A binder for this site has to cover a mixed surface: nonpolar side chains on helices and a strand, bordered by charged residues of both signs. It needs to fit the greasy patches while giving the nearby charges either partners or access to water. The target is a putative pre-16S rRNA nuclease from Corynebacterium, and the binder is an 89-residue minibinder. All structures and binding outcomes here are computed, with no measured affinities behind them.

Target sequence: MKVNPDTPGVDDPGLGRRLGVDVGTVRIGVAASDREARLAMPVETIKRETGLKGPDLADVDRLLQLIKEYSVVEVVVGLPTDLKGNGSASVKQAKEIAFRVRRRLKNEGILSAEGKEIPVRLGDERLTTVVATQALRSSGISEKAGRKVIDQAAAVEILQTWLDGRTAKLEPADSTYLENSSDEKGNLPG

Starting binder: GEAIIEFFRRLADAIAKGDYEELNEILESFENSEEAMEEFREFLLNNGDGDSPVYSEMKRLLRELSPEQRIIFRVFFTKFTEIVKKFAE

The two are predicted to dock like this:
Amino acid sequence: MKVNPDTPGVDDPGLGRRLGVDVGTVRIGVAASDREARLAMPVETIKRETGLKGPDLADVDRLLQLIKEYSVVEVVVGLPTDLKGNGSASVKQAKEIAFRVRRRLKNEGILSAEGKEIPVRLGDERLTTVVATQALRSSGISEKAGRKVIDQAAAVEILQTWLDGRTAKLEPADSTYLENSSDEKGNLPG
Amino acid sequence: GEAIIEFFRRLADAIAKGDYEELNEILESFENSEEAMEEFREFLLNNGDGDSPVYSEMKRLLRELSPEQRIIFRVFFTKFTEIVKKFAE
């Protein structure tokens, strides 16, 4: 079954920080961007506690706290699909966390610093970590990096992919257009 | 910014070649390079200033990597972040 991620730059909330979220069954990786929405940086790893049923627990509470602390204007939750866009076993987990965050923002009246609604997007996460994990295992890097670092790196990739797509969507075509669209705003070399 | 740029280039090259021994050496070399750590820390404190040569070169390098290879780069980026935070304590 195909699943449909959101498109970066559509109904865009403007400049401001984004939060990127990699939802797993055990842990949630978190990344955040700068205020100009250019660079995703690692933030933290949260212990997964909230199930598909029952109340929001400490993990959802922490996500809301981070949304407020970073004054984000948009949240991007990775939607883990296979390379053909078909849903994976983890899609249900990602959608559930996205739904709960969206519900809590609405019910608690949490808005951006500019008083606007904070959209919760499902970002395309067609990448797998299998190849990357295997590549790191034989070198001992996986053990030195730790599971928390890997979760945060996944969140960074989810968010950075979103930011790059946003920039490409919003870039003025007449001043910076090349065969490859630039993912940077109007600051191209001569 | 030249020290951290050289680490990013070295990292991207090792990833593209699948040179895992070099990947291990990159991590150890970063921990021992006060210059690279300070340049990376400044880059992070400036919120990844898009006008900087560090940002531009990192973006260029990432565009040449496959999706799976970019995840490996992000693992090192995240680990470098952890290292510089501990170093500043």

Each candidate is built on the reference, meaning the best design so far, and compared with it. Swaps are always in the binder.

The first candidate combines R70->Q and K79->E, both in helix 5. R70 forms a salt bridge with target E157, while K79 hydrogen-bonds to the backbone of target K144 and lies against A145 and V149. Relative to the reference, the pair makes a far poorer predicted binder. No reliable pose emerges, so there are no new contacts to read. Losing the salt bridge and reversing a charge could each contribute.

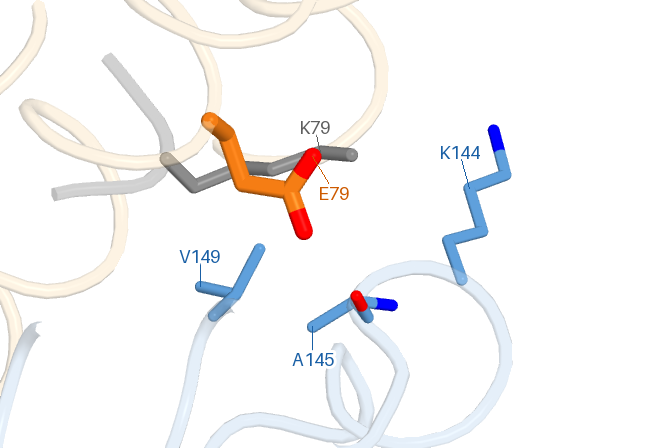
K79->E with target K144, A145 and V149, showing the old side chain in gray, the new one in orange and target residues in blue. The close-ups each come from a single predicted structure, whose polar contacts are dashed; the text goes by what most predictions agree on, which may be fewer bonds.

Next come D51->F and K59->L. Loop residue D51 has no lasting target contact, and K59 in helix 4 pairs with target D164. Under these swaps, predicted binding is worse. Neither new side chain settles on the target, and binder R70 also loses its bridge to E157. The likely cost is giving up charge pairs for hydrophobic groups that find nothing to cover.

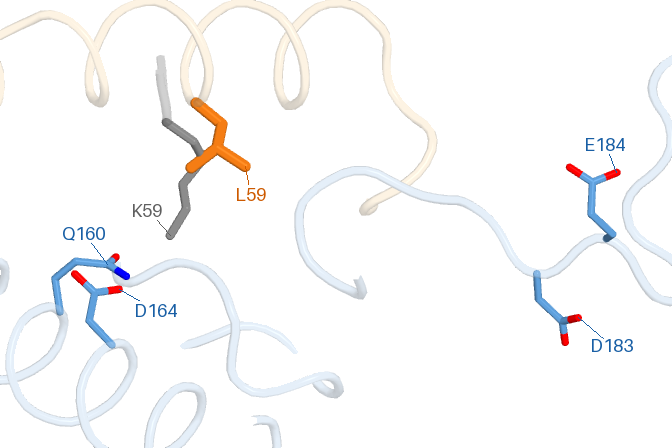
K59->L with target Q160, D164, D183 and E184.

Another candidate pairs R70->N with I72->K, replacing the partner of target E157 and an isoleucine resting on target L136. Its predicted affinity trails the reference by a wide margin, and the model gives no trustworthy placement. A lysine is plausibly unwelcome on that nonpolar patch, although the removal of R70 could matter too.

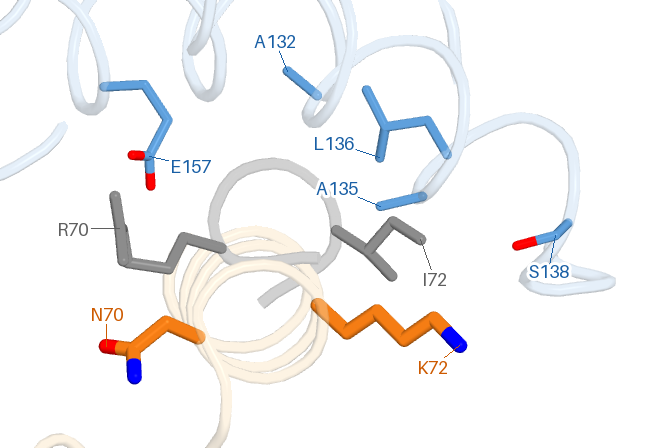
I72->K and R70->N with target A132, A135, L136, S138 and E157.

N47->M and K59->R change a loop residue touching target D34 and the lysine paired with target D164. Computed affinity stands below that of the reference. M47 reaches target M41 and R59 keeps the D164 bridge, both reasonable on paper. However, the bridge from binder R70 to E157 disappears, which may explain the decline.

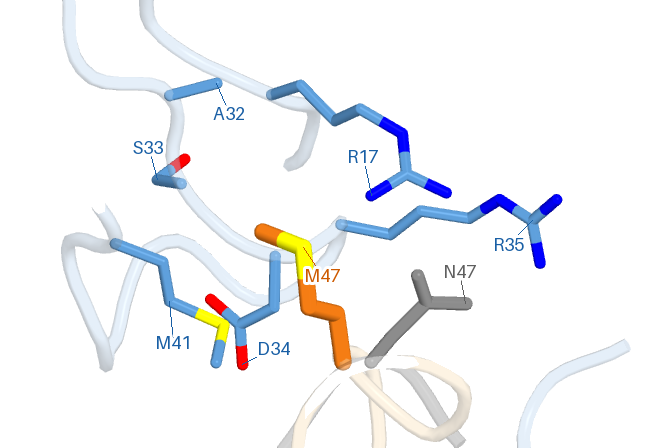
N47->M with target R17, D34, R35 and M41.

L44->F and F77->R alter the residues facing the target's strand, where L44 touches M41 and F77 touches P42. Computationally, this candidate compares very unfavorably with the reference. The pose shifts: F44 contacts target L39 and M41, and R77 leaves P42 for M41 and a hydrogen bond to the A40 backbone. Binder F43 and N47 lose their contacts. Extra bulk and a charge probably suit this nonpolar strip badly.

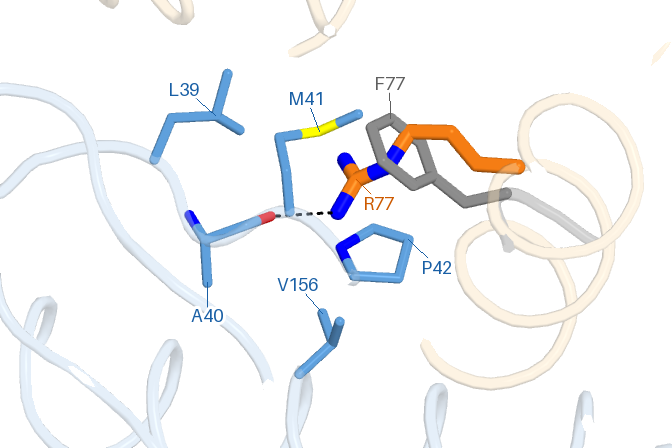
F77->R with target L39, A40, M41, P42 and V156.

Now take I72->L with K79->Y. I72 sits on target L136, and K79 meets target K144, A145 and V149. The pair makes the binder a poorer predicted partner than the reference. In a shifted pose, L72 moves to target A132 and A135, and Y79 keeps only V149. Binder L44 and T81 also come off the strand. The lost hydrogen bond and altered seating are both possible causes.

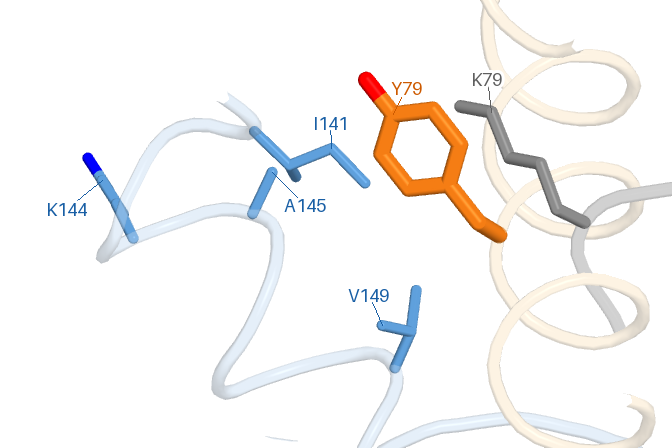
K79->Y with target I141, K144, A145 and V149.

L44->A and G50->N replace the leucine on target M41 and a loop glycine that grazes target R38. Predicted binding is essentially unaffected, so the starting design remains the reference. A44 nearly lets go of M41, while N50 rests against R38. Either the changes offset each other or neither contact contributes much.

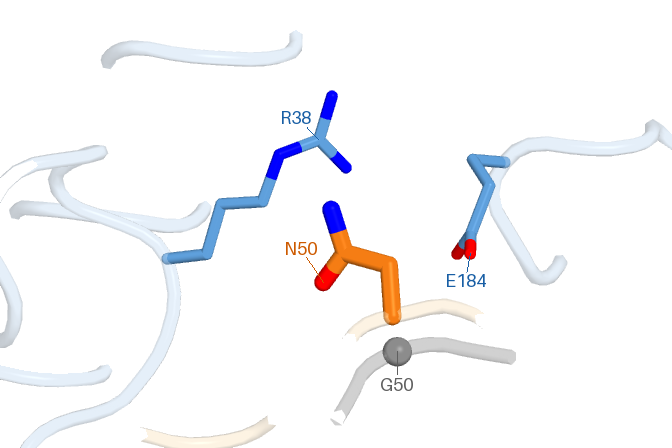
G50->N with target R38 and E184.

The next candidate carries Y55->K and I71->M. Y55 in helix 4 touches target R38 and L39 and hydrogen-bonds to the R38 backbone. I71 in helix 5 touches target L127, A132 and E157. The predicted affinity far exceeds that of the reference, and both swaps are carried forward.

The binder settles into a new pose. K55 forms salt bridges with target D34 and E36 while still touching L39, and M71 lies against target L136, A153, A154 and E157. Binder D49, though unchanged, gains a salt bridge with target R17. Lysine likely complements the acidic loop residues, and flexible, unbranched methionine may fit better between the target's helices. Neither swap is tested alone, so the credit belongs to the pair.

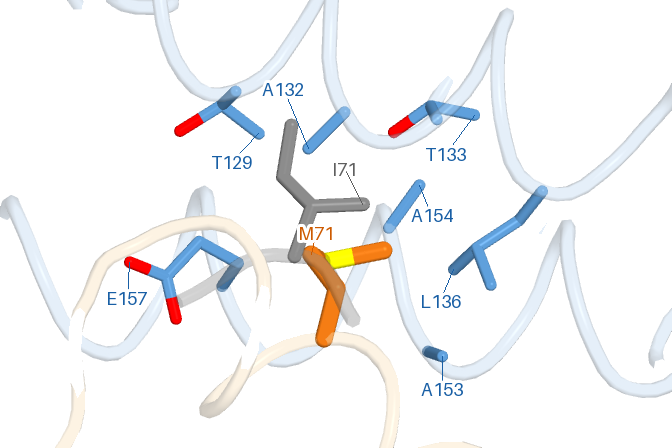
I71->M with target A132, L136, A153, A154 and E157.

On this new reference come D49->V and M58->T. D49 pairs with target R17 and R35 and hydrogen-bonds to the R35 backbone, despite having acidic E36 nearby. M58 in helix 4 covers target L39. Modelled affinity falls far below the reference. V49 only brushes R35, T58 hardly reaches L39, and binder G50 loses its backbone hydrogen bond to E36. Both the polar network and the nonpolar cover appear to suffer.

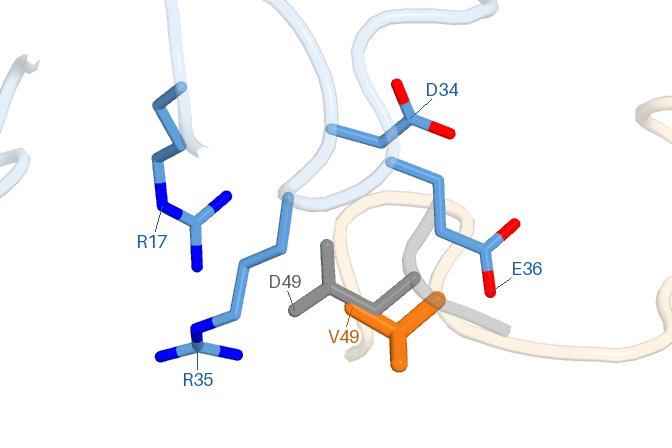
D49->V with target R17, D34, R35 and E36.

R74->N and T78->V sit a turn apart in helix 5. R74 runs along target A153, V156 and Q160 and bridges to E157, while T78 touches target P42, V149 and Q152. Computationally, this candidate compares favorably and becomes the reference, keeping both swaps. N74 trades the salt bridge for hydrogen bonds to E157 and the A153 backbone. V78 keeps threonine's contacts and adds A153. Valine has threonine's shape with a methyl in place of the hydroxyl, which probably suits these largely nonpolar surroundings, while the shorter asparagine may allow a closer fit.

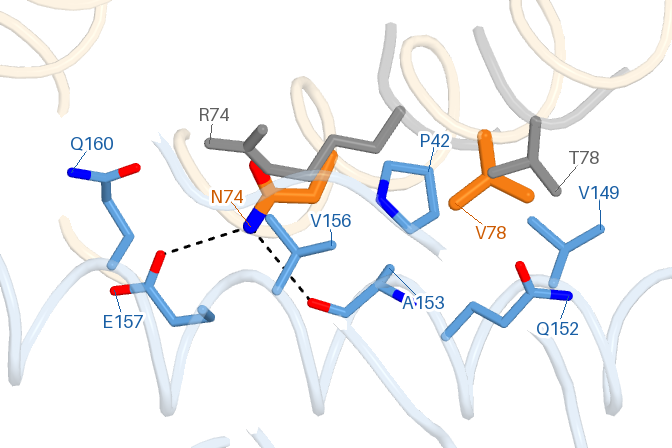
R74->N and T78->V with target P42, V149, Q152, A153, V156 and E157.

S29->E and T81->V involve a helix 2 serine with no persistent target contact and a threonine at the fringe of target P42. The result is a roughly equivalent predicted binder, and the reference stays. E29 makes no stable contact either, and V81 rests on P42. That added contact may be too peripheral to count for much.

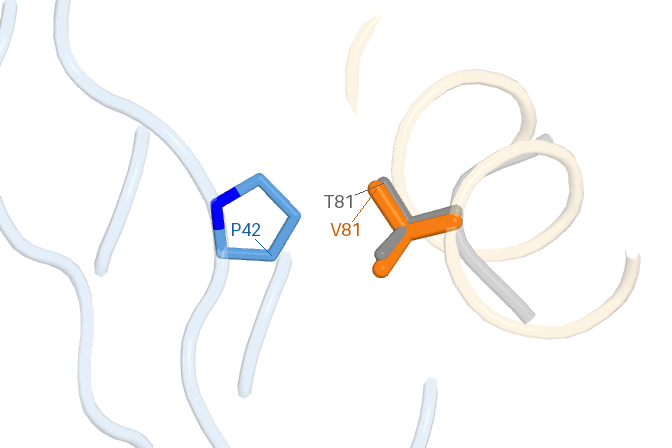
T81->V with target P42.

M58->I and I72->V exchange one aliphatic side chain for another. M58 covers target L39, and I72 now lies on target V131, A132 and A135. Under these swaps, computed binding is about unchanged, and neither is kept. I58 still covers L39, while V72 retains V131 and A132 but loses A135. Both positions seem to allow some variation in nonpolar shape.

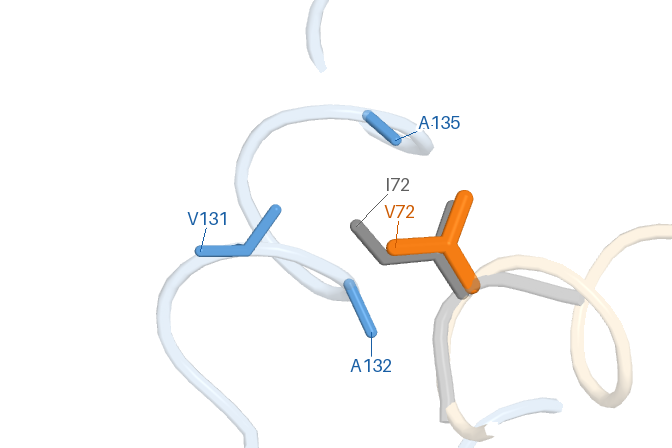
I72->V with target V131, A132 and A135.

L27->K and D49->W replace a helix 2 leucine that just reaches target S139 and the aspartate engaging target R17 and R35. Predicted affinity lags far behind the reference. K27 touches S139, but W49 finds no stable contact. Binder N47 leaves R17, G50 loses its bond to E36, and R70 loses a bridge to target D164. Tryptophan cannot replace the aspartate's charge and probably disturbs the surrounding loop.

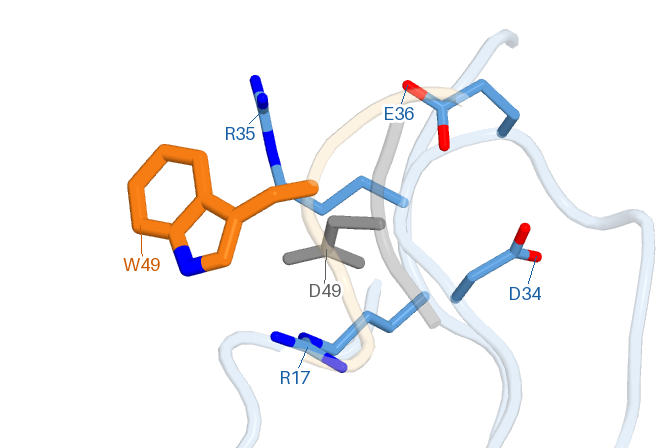
D49->W with target R17, D34, R35 and E36.

With K59->T and K79->R, the old contacts differ from those at the start. K59 now sits against the like-charged target R38, and K79 touches target I141 and V149. Modelled affinity stands about level with the reference, which is retained. T59 skims R38 and L39, while R79 adds target L136 and a hydrogen bond to S139. Removing a repulsion and adding contacts might be expected to help, so the contacts do not explain the tie.

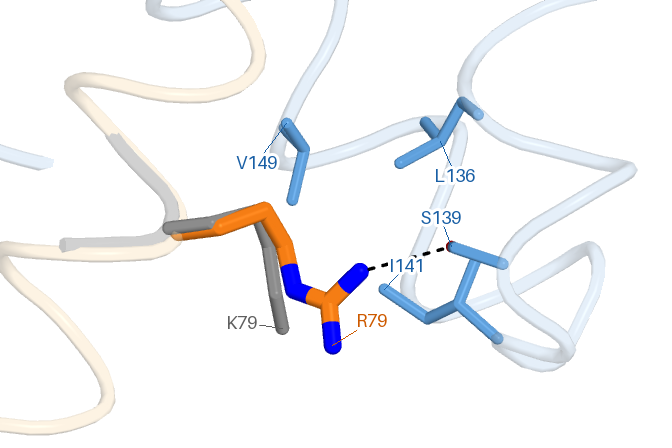
K79->R with target L136, S139, I141 and V149.

D49->E and V78->L each add one carbon. D49 engages target R17 and R35, and V78 fits among target P42, V149, Q152 and A153. In the calculation, this candidate compares very unfavorably with the reference. E49 bridges to both arginines but loses the hydrogen bond to the R35 backbone, and binder N47 and G50 lose their loop contacts. L78 no longer touches A153. Conservative chemistry is apparently not enough, since the extra length at either position may spoil the fit.

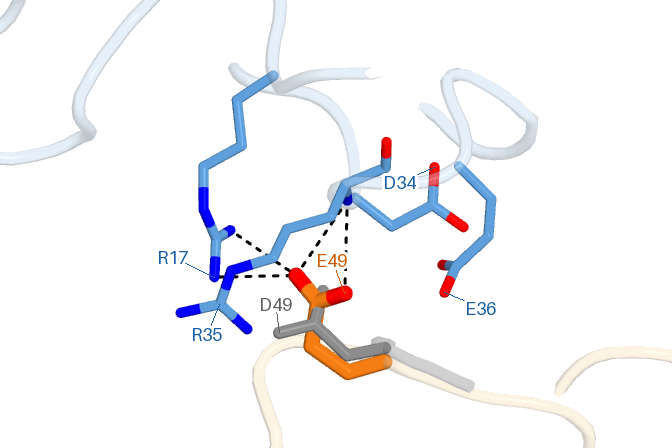
D49->E with target R17, D34, R35 and E36.

The best design overall carries Y55->K, I71->M, R74->N and T78->V. It has a confidently modelled interface and is predicted to bind far better than the start.

Final binder: GEAIIEFFRRLADAIAKGDYEELNEILESFENSEEAMEEFREFLLNNGDGDSPVKSEMKRLLRELSPEQRMIFNVFFVKFTEIVKKFAE

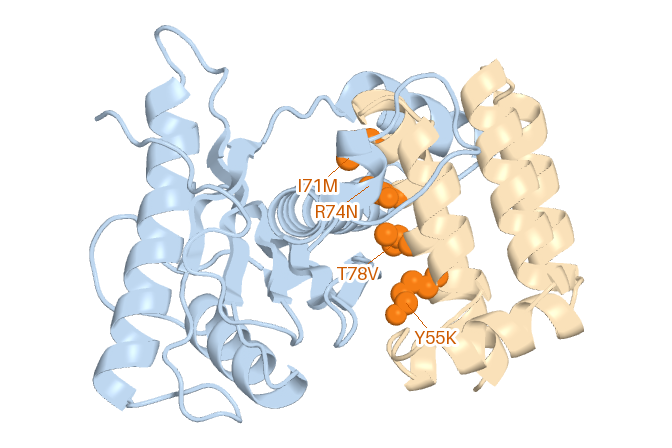
The final complex, with the target in pale blue, the binder in pale orange and side chains that differ from the start as orange spheres.

The predictions favor a mostly nonpolar helix 5 against the target's helices, with methionine at binder position 71, isoleucine or valine at 72, valine at 75 and a compact valine at 78. Target E157 is served by the polar N74 and by R70, which also pairs with D164. Binder F43, F77 and methionine or isoleucine at 58 cover target L39, M41 and P42, and position 79 accommodates lysine or arginine. At the target's charged loops, the favored arrangement is K55 facing D34 and E36, with D49 facing R17 and R35.

Because every swap comes with a partner, the cautions are inferences. The predictions argue against removing R70, putting charges at 72 or 77, making 79 acidic or aromatic, and enlarging 78. They argue most consistently against replacing D49, since every candidate that does so, even with glutamate, is predicted to bind far worse.